The starting design is a nanobody modelled against a bacterial DUF3846 domain-containing protein.

Target: MPSGQTKILRTDGTEEIINRKVPWTELETILNCDCFDTVNLHDGHVMLVDDNGIADAKQINHKATDLYHGVCRPGTTFPIVGDVAIVWDEDFA

Starting nanobody: EVQLVESGGGLVQPGGSLRLSCAASGSISSFKVMAWYRQAPGKGRELVAGIFSSGITFYADSVKGRFTISRDNAKNTLYLQMNSLRPEDTAVYYCAFIYRGYGSEDEIEYWGQGTLVTVSS

A model of the two together, with the target as the first chain:
């Protein structure tokens, strides 16, 4: 993903590219959450995940789960829930 | 500190069933994720099944349709019902609990000591 872009992966399998850096507070609205947790994707990107998604009973995000499993030891990870954003680590800091 | 004690392991023939229990020394209602892992000899530990605090369950592909995870918050106990057991299910089974994080094995805060399940004809 090019620098300065934000990707949204939704639980229904749809993806959206936003051709700009998205401010943190706007990401909260897009992802319908109050707080993020971060998952390092090890290619300069991070995945932003709703910190309360499990407690709020959000659905499993299969595409996000596959991305997470791709950077973890096979068979060791829990599913990701909720819509997620993928951003450059540098853009998030 | 919460202590986790697994029980219910044993020797069983292929096609048989076992029910594992994981008793916690404290309340389990605050844990974000509760899961069963297993480790076969010479292999890495792998996720078998989990349950989120929301009640949503998830399973490794190798056990879907055969294993059922459940919990009893009043008894502070996590269960794994294992049906249609196969020799490849032979492993030490561990329960694992975390309060926070989007969970990998590295984020597990509490592990039990394990219970051995042997499936042999």

Every reported effect rests on a model's judgement of the interface, so structures and outcomes alike are computed, not measured. Numbering runs sequentially along each chain, without an antibody scheme.

The binder gathers Val33, Tyr37, Leu47, Phe52, Phe58, Ile98 and Ile108 around target Phe78. From CDR3, its Tyr102 reaches target Val49, Ile54, Ile80 and Val81, while its Glu105 forms a salt bridge with target Arg73. Each variant is compared with the parent, the best design so far, which changes only when a variant outranks it. Swaps always refer to the binder.

## Variant 1

What happens with I98Y, Y102D and G103R together in CDR3?

Result: The variant ranks far lower, with no reliable pose. The parent's Tyr102 lies against largely hydrophobic target residues and its Gly103 hydrogen-bonds to the target Phe78 backbone. Two new charges may suit this region poorly, though no swap is isolated.

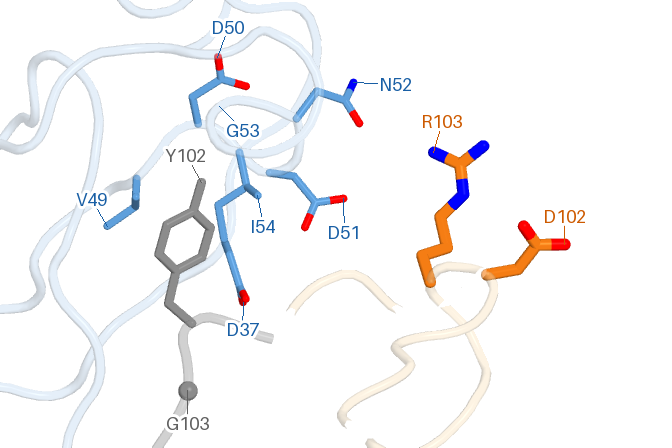
Y102D and G103R overlaid on the parent's pose near target Val49 and Ile54, with old side chains gray, new ones orange and target residues blue. These views use one predicted model apiece and draw its polar contacts as dashes; the text follows the consensus of the predictions, so the two can differ.

## Variant 2

Can the hydrophobic swaps V33F, I56M and I98L improve the fit?

Result: They rank lower, and the placement is uncertain. The parent's Val33 and Ile98 both touch target Phe78, so shape may matter there as well as hydrophobicity.

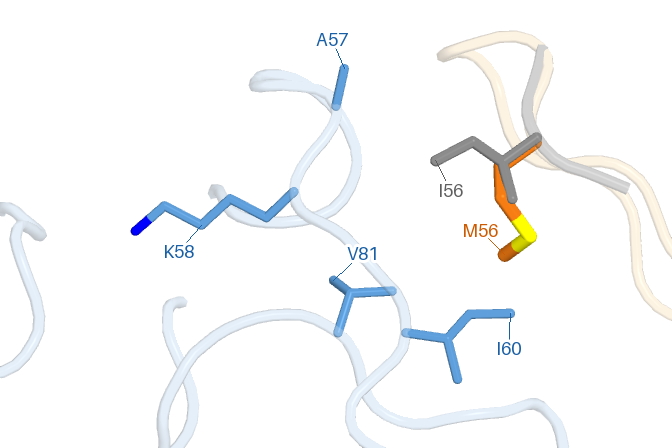
I56M overlaid on the parent's pose near target Ala57 and Ile60.

## Variant 3

What does F52A do in CDR2?

Result: This variant ranks lower and lacks a dependable pose. Alanine removes a ring that meets target Ile54, Phe78, Pro79 and Val81, probably leaving a gap.

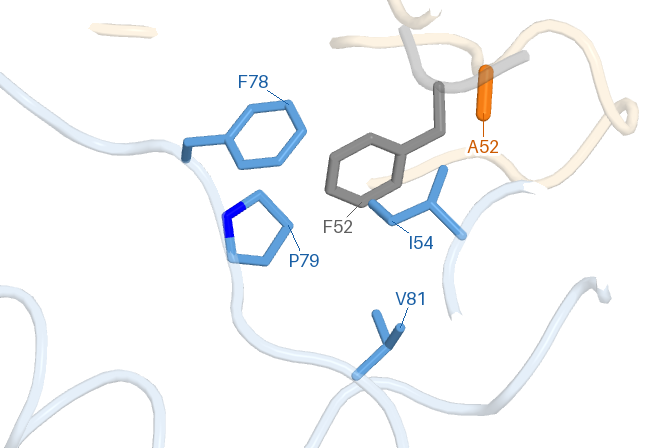
F52A beside target Ile54, Phe78, Pro79 and Val81.

## Variant 4

How do A35S, G103S and E105L fare?

Result: The trio ranks lower, with no clear docking. Leucine cannot keep Glu105's salt bridge to target Arg73, which is one possible cause.

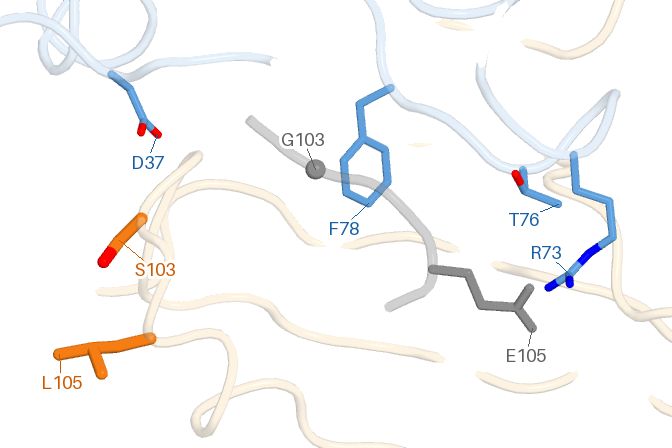
G103S and E105L overlaid on the parent's pose near target Arg73 and Phe78.

## Variant 5

Does I56F suit CDR2?

Result: It ranks far lower, and the model cannot place it confidently. Ile56 rests on target Ala57, where a rigid ring may not fit, although that small contact hardly explains so large a drop.

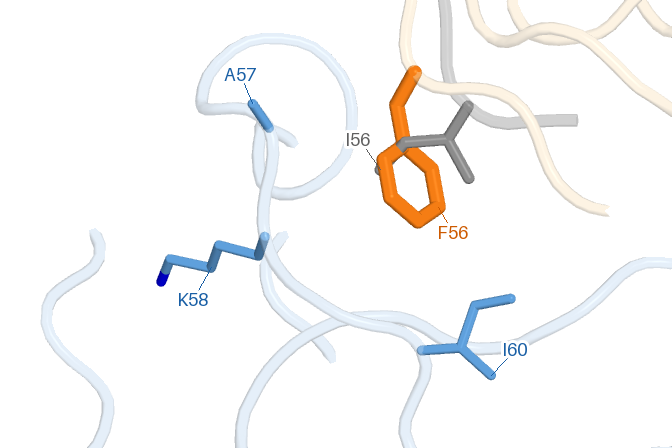
I56F near target Ala57, Lys58 and Ile60.

## Variant 6

What about S53I, Y102F and E105Y?

Result: Far lower is where this combination ranks, without a trustworthy pose. It removes the binder's Tyr102 hydroxyl, a likely donor to the target backbone, along with the charge facing target Arg73. Their separate effects are unknown.

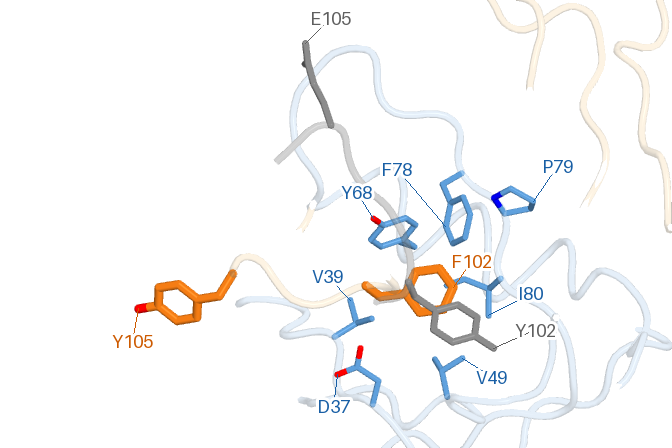
Y102F and E105Y near target Val49, Tyr68 and Phe78.

## Variant 7

How does a larger ring, F52W, compare?

Result: Tryptophan ranks lower, leaving the pose in doubt. Since alanine also falls short, the surface between target Ile54 and Pro79 seems to favor a particular size.

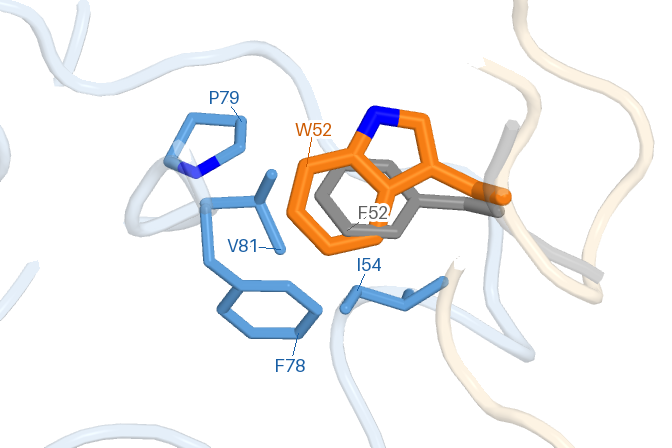
F52W beside target Ile54, Phe78, Pro79 and Val81.

## Variant 8

Do S53D, I56L and Y102N help?

Result: Together they rank lower, and no firm pose emerges. Asparagine offers hydrogen bonds but little of Tyr102's hydrophobic surface for target Val49 and Ile80. Either CDR2 swap could also contribute.

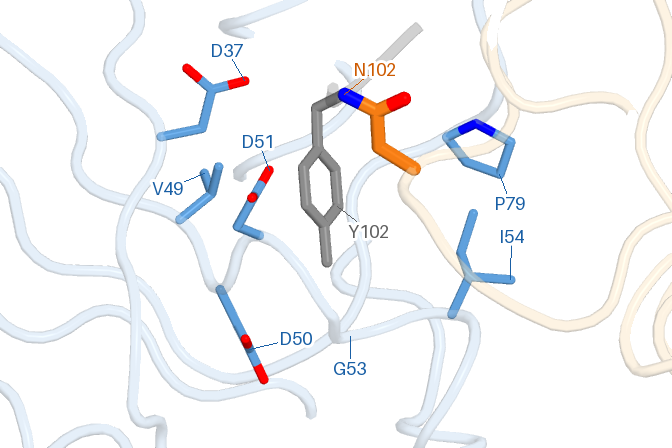
Y102N near target Val49, Asp50 and Ile54.

## Variant 9

What does Y102L do in CDR3?

Result: It ranks higher and becomes the parent. Leucine gives up tyrosine's hydrogen bonds to the backbone of target Asp50 and Gly53, and nestles against target Asp37, Val49, Tyr68 and Ile80. Hydrophobic fit appears to outweigh those bonds.

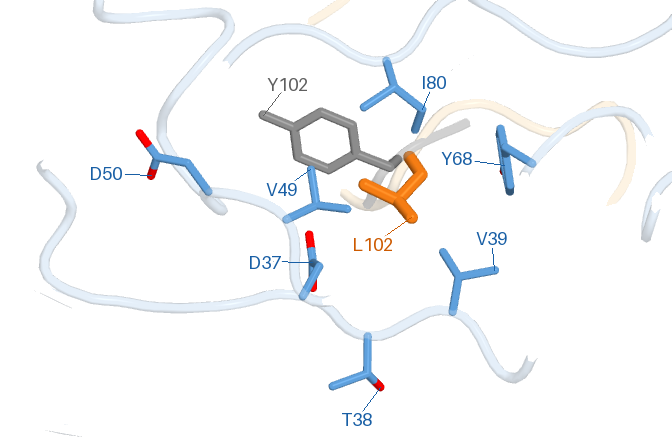
Y102L among target Asp37, Val49, Tyr68 and Ile80.

## Variant 10

With Leu102 in place, how do K32H, G101L and G103W fare?

Result: The variant ranks far lower and has no convincing pose. Replacing both glycines beside the binder's Leu102 adds bulk and restricts the backbone, perhaps more than this version of the loop can accommodate.

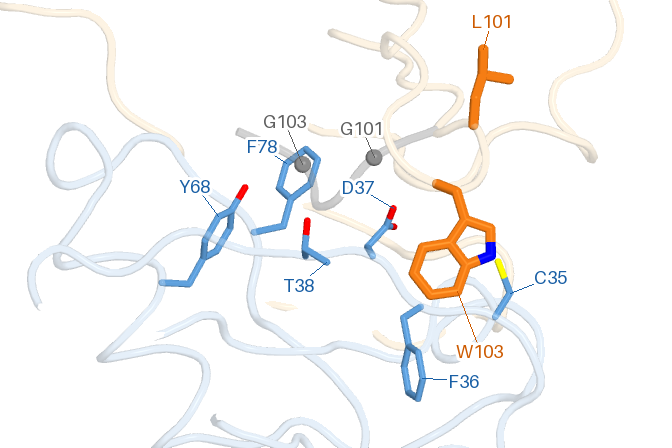
G103W and G101L overlaid on the parent's pose near target Asp37, Tyr68 and Phe78.

## Variant 11

What if tyrosine returns, in S54T, L102Y and S104Y?

Result: This set ranks far lower, with uncertain docking. It undoes the favorable leucine and enlarges the binder's Ser104, whose backbone bonds to target Tyr68. Two rings might crowd the loop.

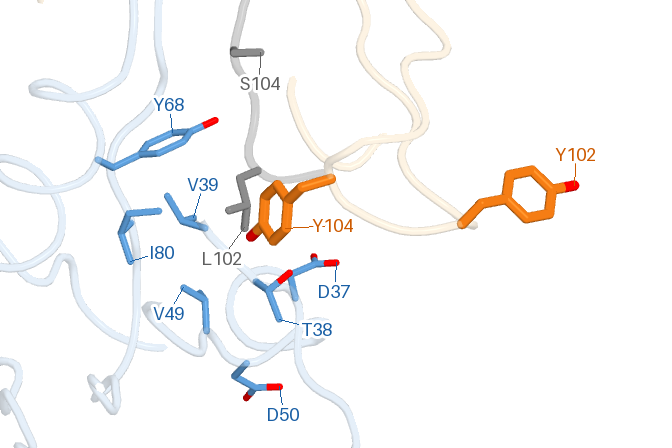
L102Y and S104Y overlaid on the parent's pose near target Val49, Tyr68 and Ile80.

## Variant 12

How does G103H do alone?

Result: Histidine ranks far lower and cannot be placed reliably. Gly103 bonds backbone to backbone with target Phe78, a close approach that may leave little room for a side chain in this pose.

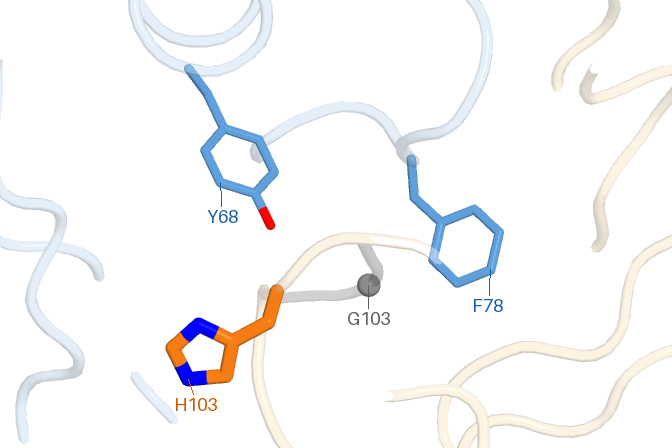
G103H overlaid on the parent's pose near target Tyr68 and Phe78.

## Variant 13

Does one added hydroxyl, F52Y, matter?

Result: The swap ranks lower, with an unsettled pose. Like alanine and tryptophan, tyrosine fails to match phenylalanine, suggesting a snug, nonpolar site by target Ile54 and Val81.

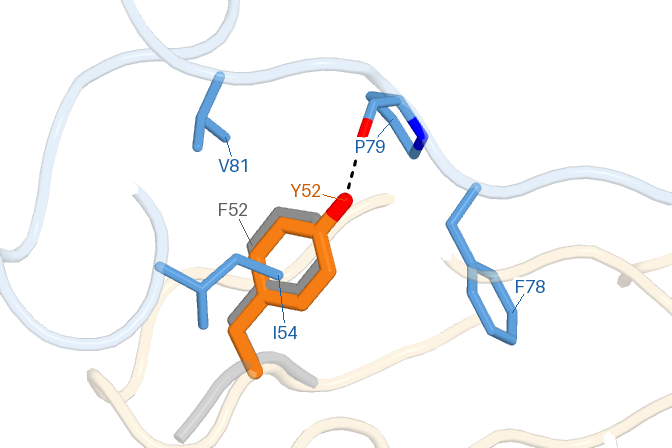
F52Y beside target Ile54, Phe78, Pro79 and Val81.

## Variant 14

What comes of G101L, L102K and G103W?

Result: The variant ranks higher, and all three swaps carry forward. The pose shifts. The binder's Trp103 takes over the patch of target Val49, Tyr68 and Ile80 that Leu102 held, also reaching target Ile54 and Val81 and hydrogen-bonding to the target Pro79 backbone. Lys102 now forms a salt bridge with target Asp51, while Leu101 covers target Ile54 and Phe78.

Elsewhere, the binder's Ser104 gains hydrogen bonds to target Asp37, its Lys32 draws back from target Ile54, and its Glu105 loses the salt bridge to target Arg73.

Variant 10 shares two of these swaps. There, Leu102 and Trp103 may compete for one patch, whereas lysine has an acidic partner of its own. That variant also includes K32H, so the comparison is imperfect.

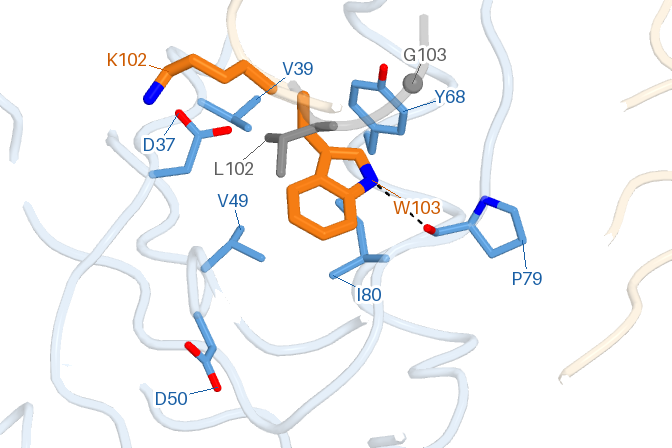
G103W and L102K near target Val49, Tyr68 and Ile80, with the previous binder overlaid on the variant's pose.

## Variant 15

Where do I56R, F58L and S104D lead?

Result: They rank far lower, without a credible pose. Arginine replaces a hydrophobic contact with target Ile60, leucine removes a ring from target Phe78 and Pro79, and aspartate could repel target Asp37. Any of these might be responsible.

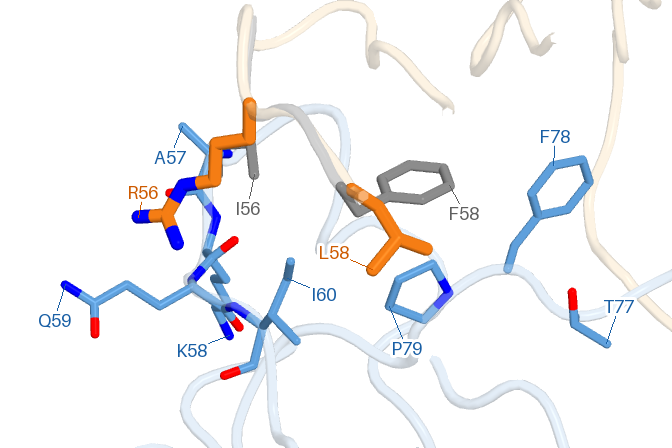
I56R and F58L overlaid on the parent's pose near target Ile60, Phe78 and Pro79.

## Variant 16

How about K32R, D106L and I108E?

Result: The design ranks far lower, and its placement is unclear. Glutamate puts a charge where Ile108 touches target Phe78, while leucine removes an acid near target Arg73. Both are plausible costs.

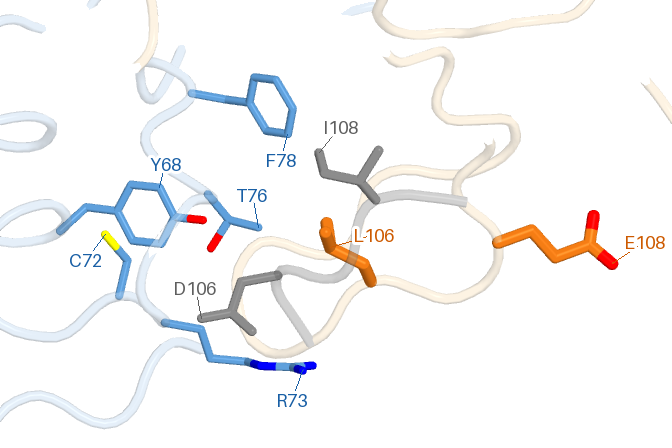
D106L and I108E near target Arg73, Thr76 and Phe78.

## Variant 17

What happens with L101G, W103R and E107D?

Result: This variant ranks far lower, with no assured pose. It strips two hydrophobic side chains from target Ile54 and its neighbors, and shortens the binder's Glu107, which pairs with target Arg73 in the parent. Losing tryptophan's broad contact is a likely factor, though not tested alone.

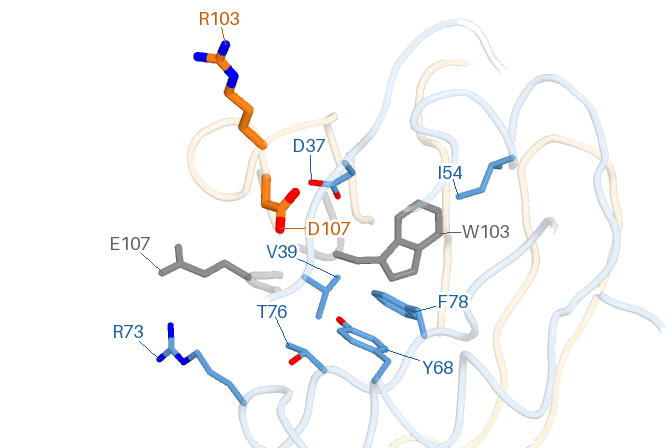
W103R and E107D overlaid on the parent's pose near target Ile54, Tyr68 and Arg73.

## Variant 18

Do K32H, I108V and E109D make a difference?

Result: The combination ranks higher and becomes the parent. In CDR1, His32 settles against target Ile54 and Ala55, which lysine only grazes. Val108 gives up the contact with target Phe78, and position 109 has no lasting contact before or after. The binder's Arg100 gains hydrogen bonds to target Asp51 and Asn52, and its Leu47 meets target Thr77. No single swap can take the credit.

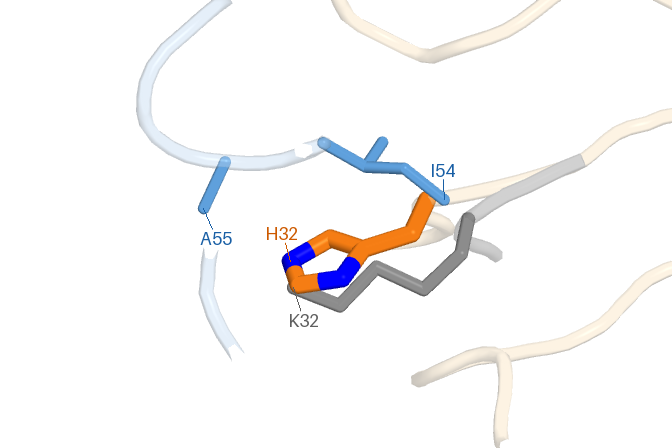
K32H beside target Ile54 and Ala55.

## Variant 19

What does S104I do in CDR3?

Result: It ranks lower. Serine hydrogen-bonds to target Asp37 through both backbone and side chain, while isoleucine only brushes target Asp37 and Thr38. The lost bonds probably explain the drop.

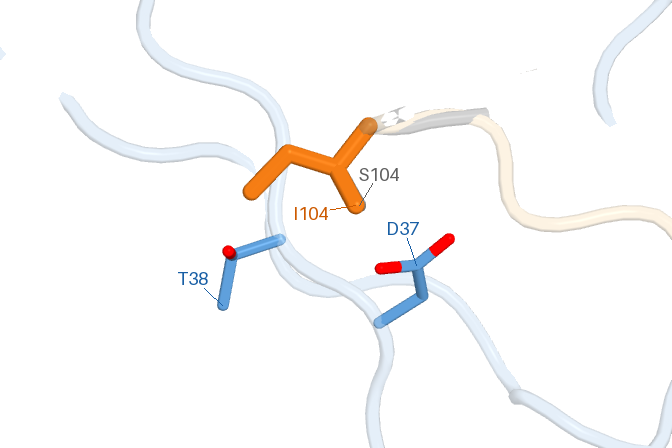
S104I beside target Asp37 and Thr38.

## What the target favors

The best design is variant 18, which carries K32H, G101L, Y102K, G103W, I108V and E109D. It ranks far higher than the start, with a confidently predicted interface.

Final nanobody: EVQLVESGGGLVQPGGSLRLSCAASGSISSFHVMAWYRQAPGKGRELVAGIFSSGITFYADSVKGRFTISRDNAKNTLYLQMNSLRPEDTAVYYCAFIYRLKWSEDEVDYWGQGTLVTVSS

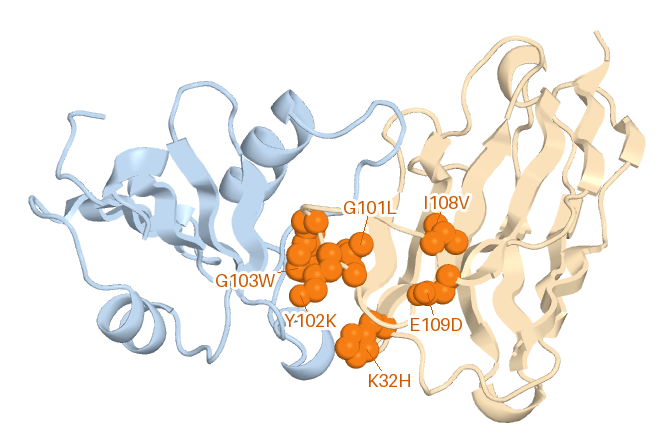
The final complex, target pale blue and binder pale orange, with side chains that differ from the start as orange spheres.

The predictions favor hydrophobic cover for target Phe78, supplied by the binder's Val33, Leu47, Phe58, Ile98 and Leu101, with phenylalanine at 52 beside target Ile54, Pro79 and Val81. The patch of target Val49, Tyr68 and Ile80 seems to want one well-fitted hydrophobic side chain: leucine at 102 or, in the shifted pose, tryptophan at 103 alongside Leu101 and Lys102.

Around this core, the predictions favor complementary polar groups: the binder's Arg100 and Lys102 for target Asp51, Ser104 for target Asp37, and Asp106 for target Arg73.

They argue against resizing Phe52 or adding a hydroxyl to it, against phenylalanine at 56 in the starting pose, and against isoleucine at 104. Charges in place of hydrophobic contacts generally fare poorly, though only combinations test this. Bulk at 103 appears to need the neighboring residues to change with it.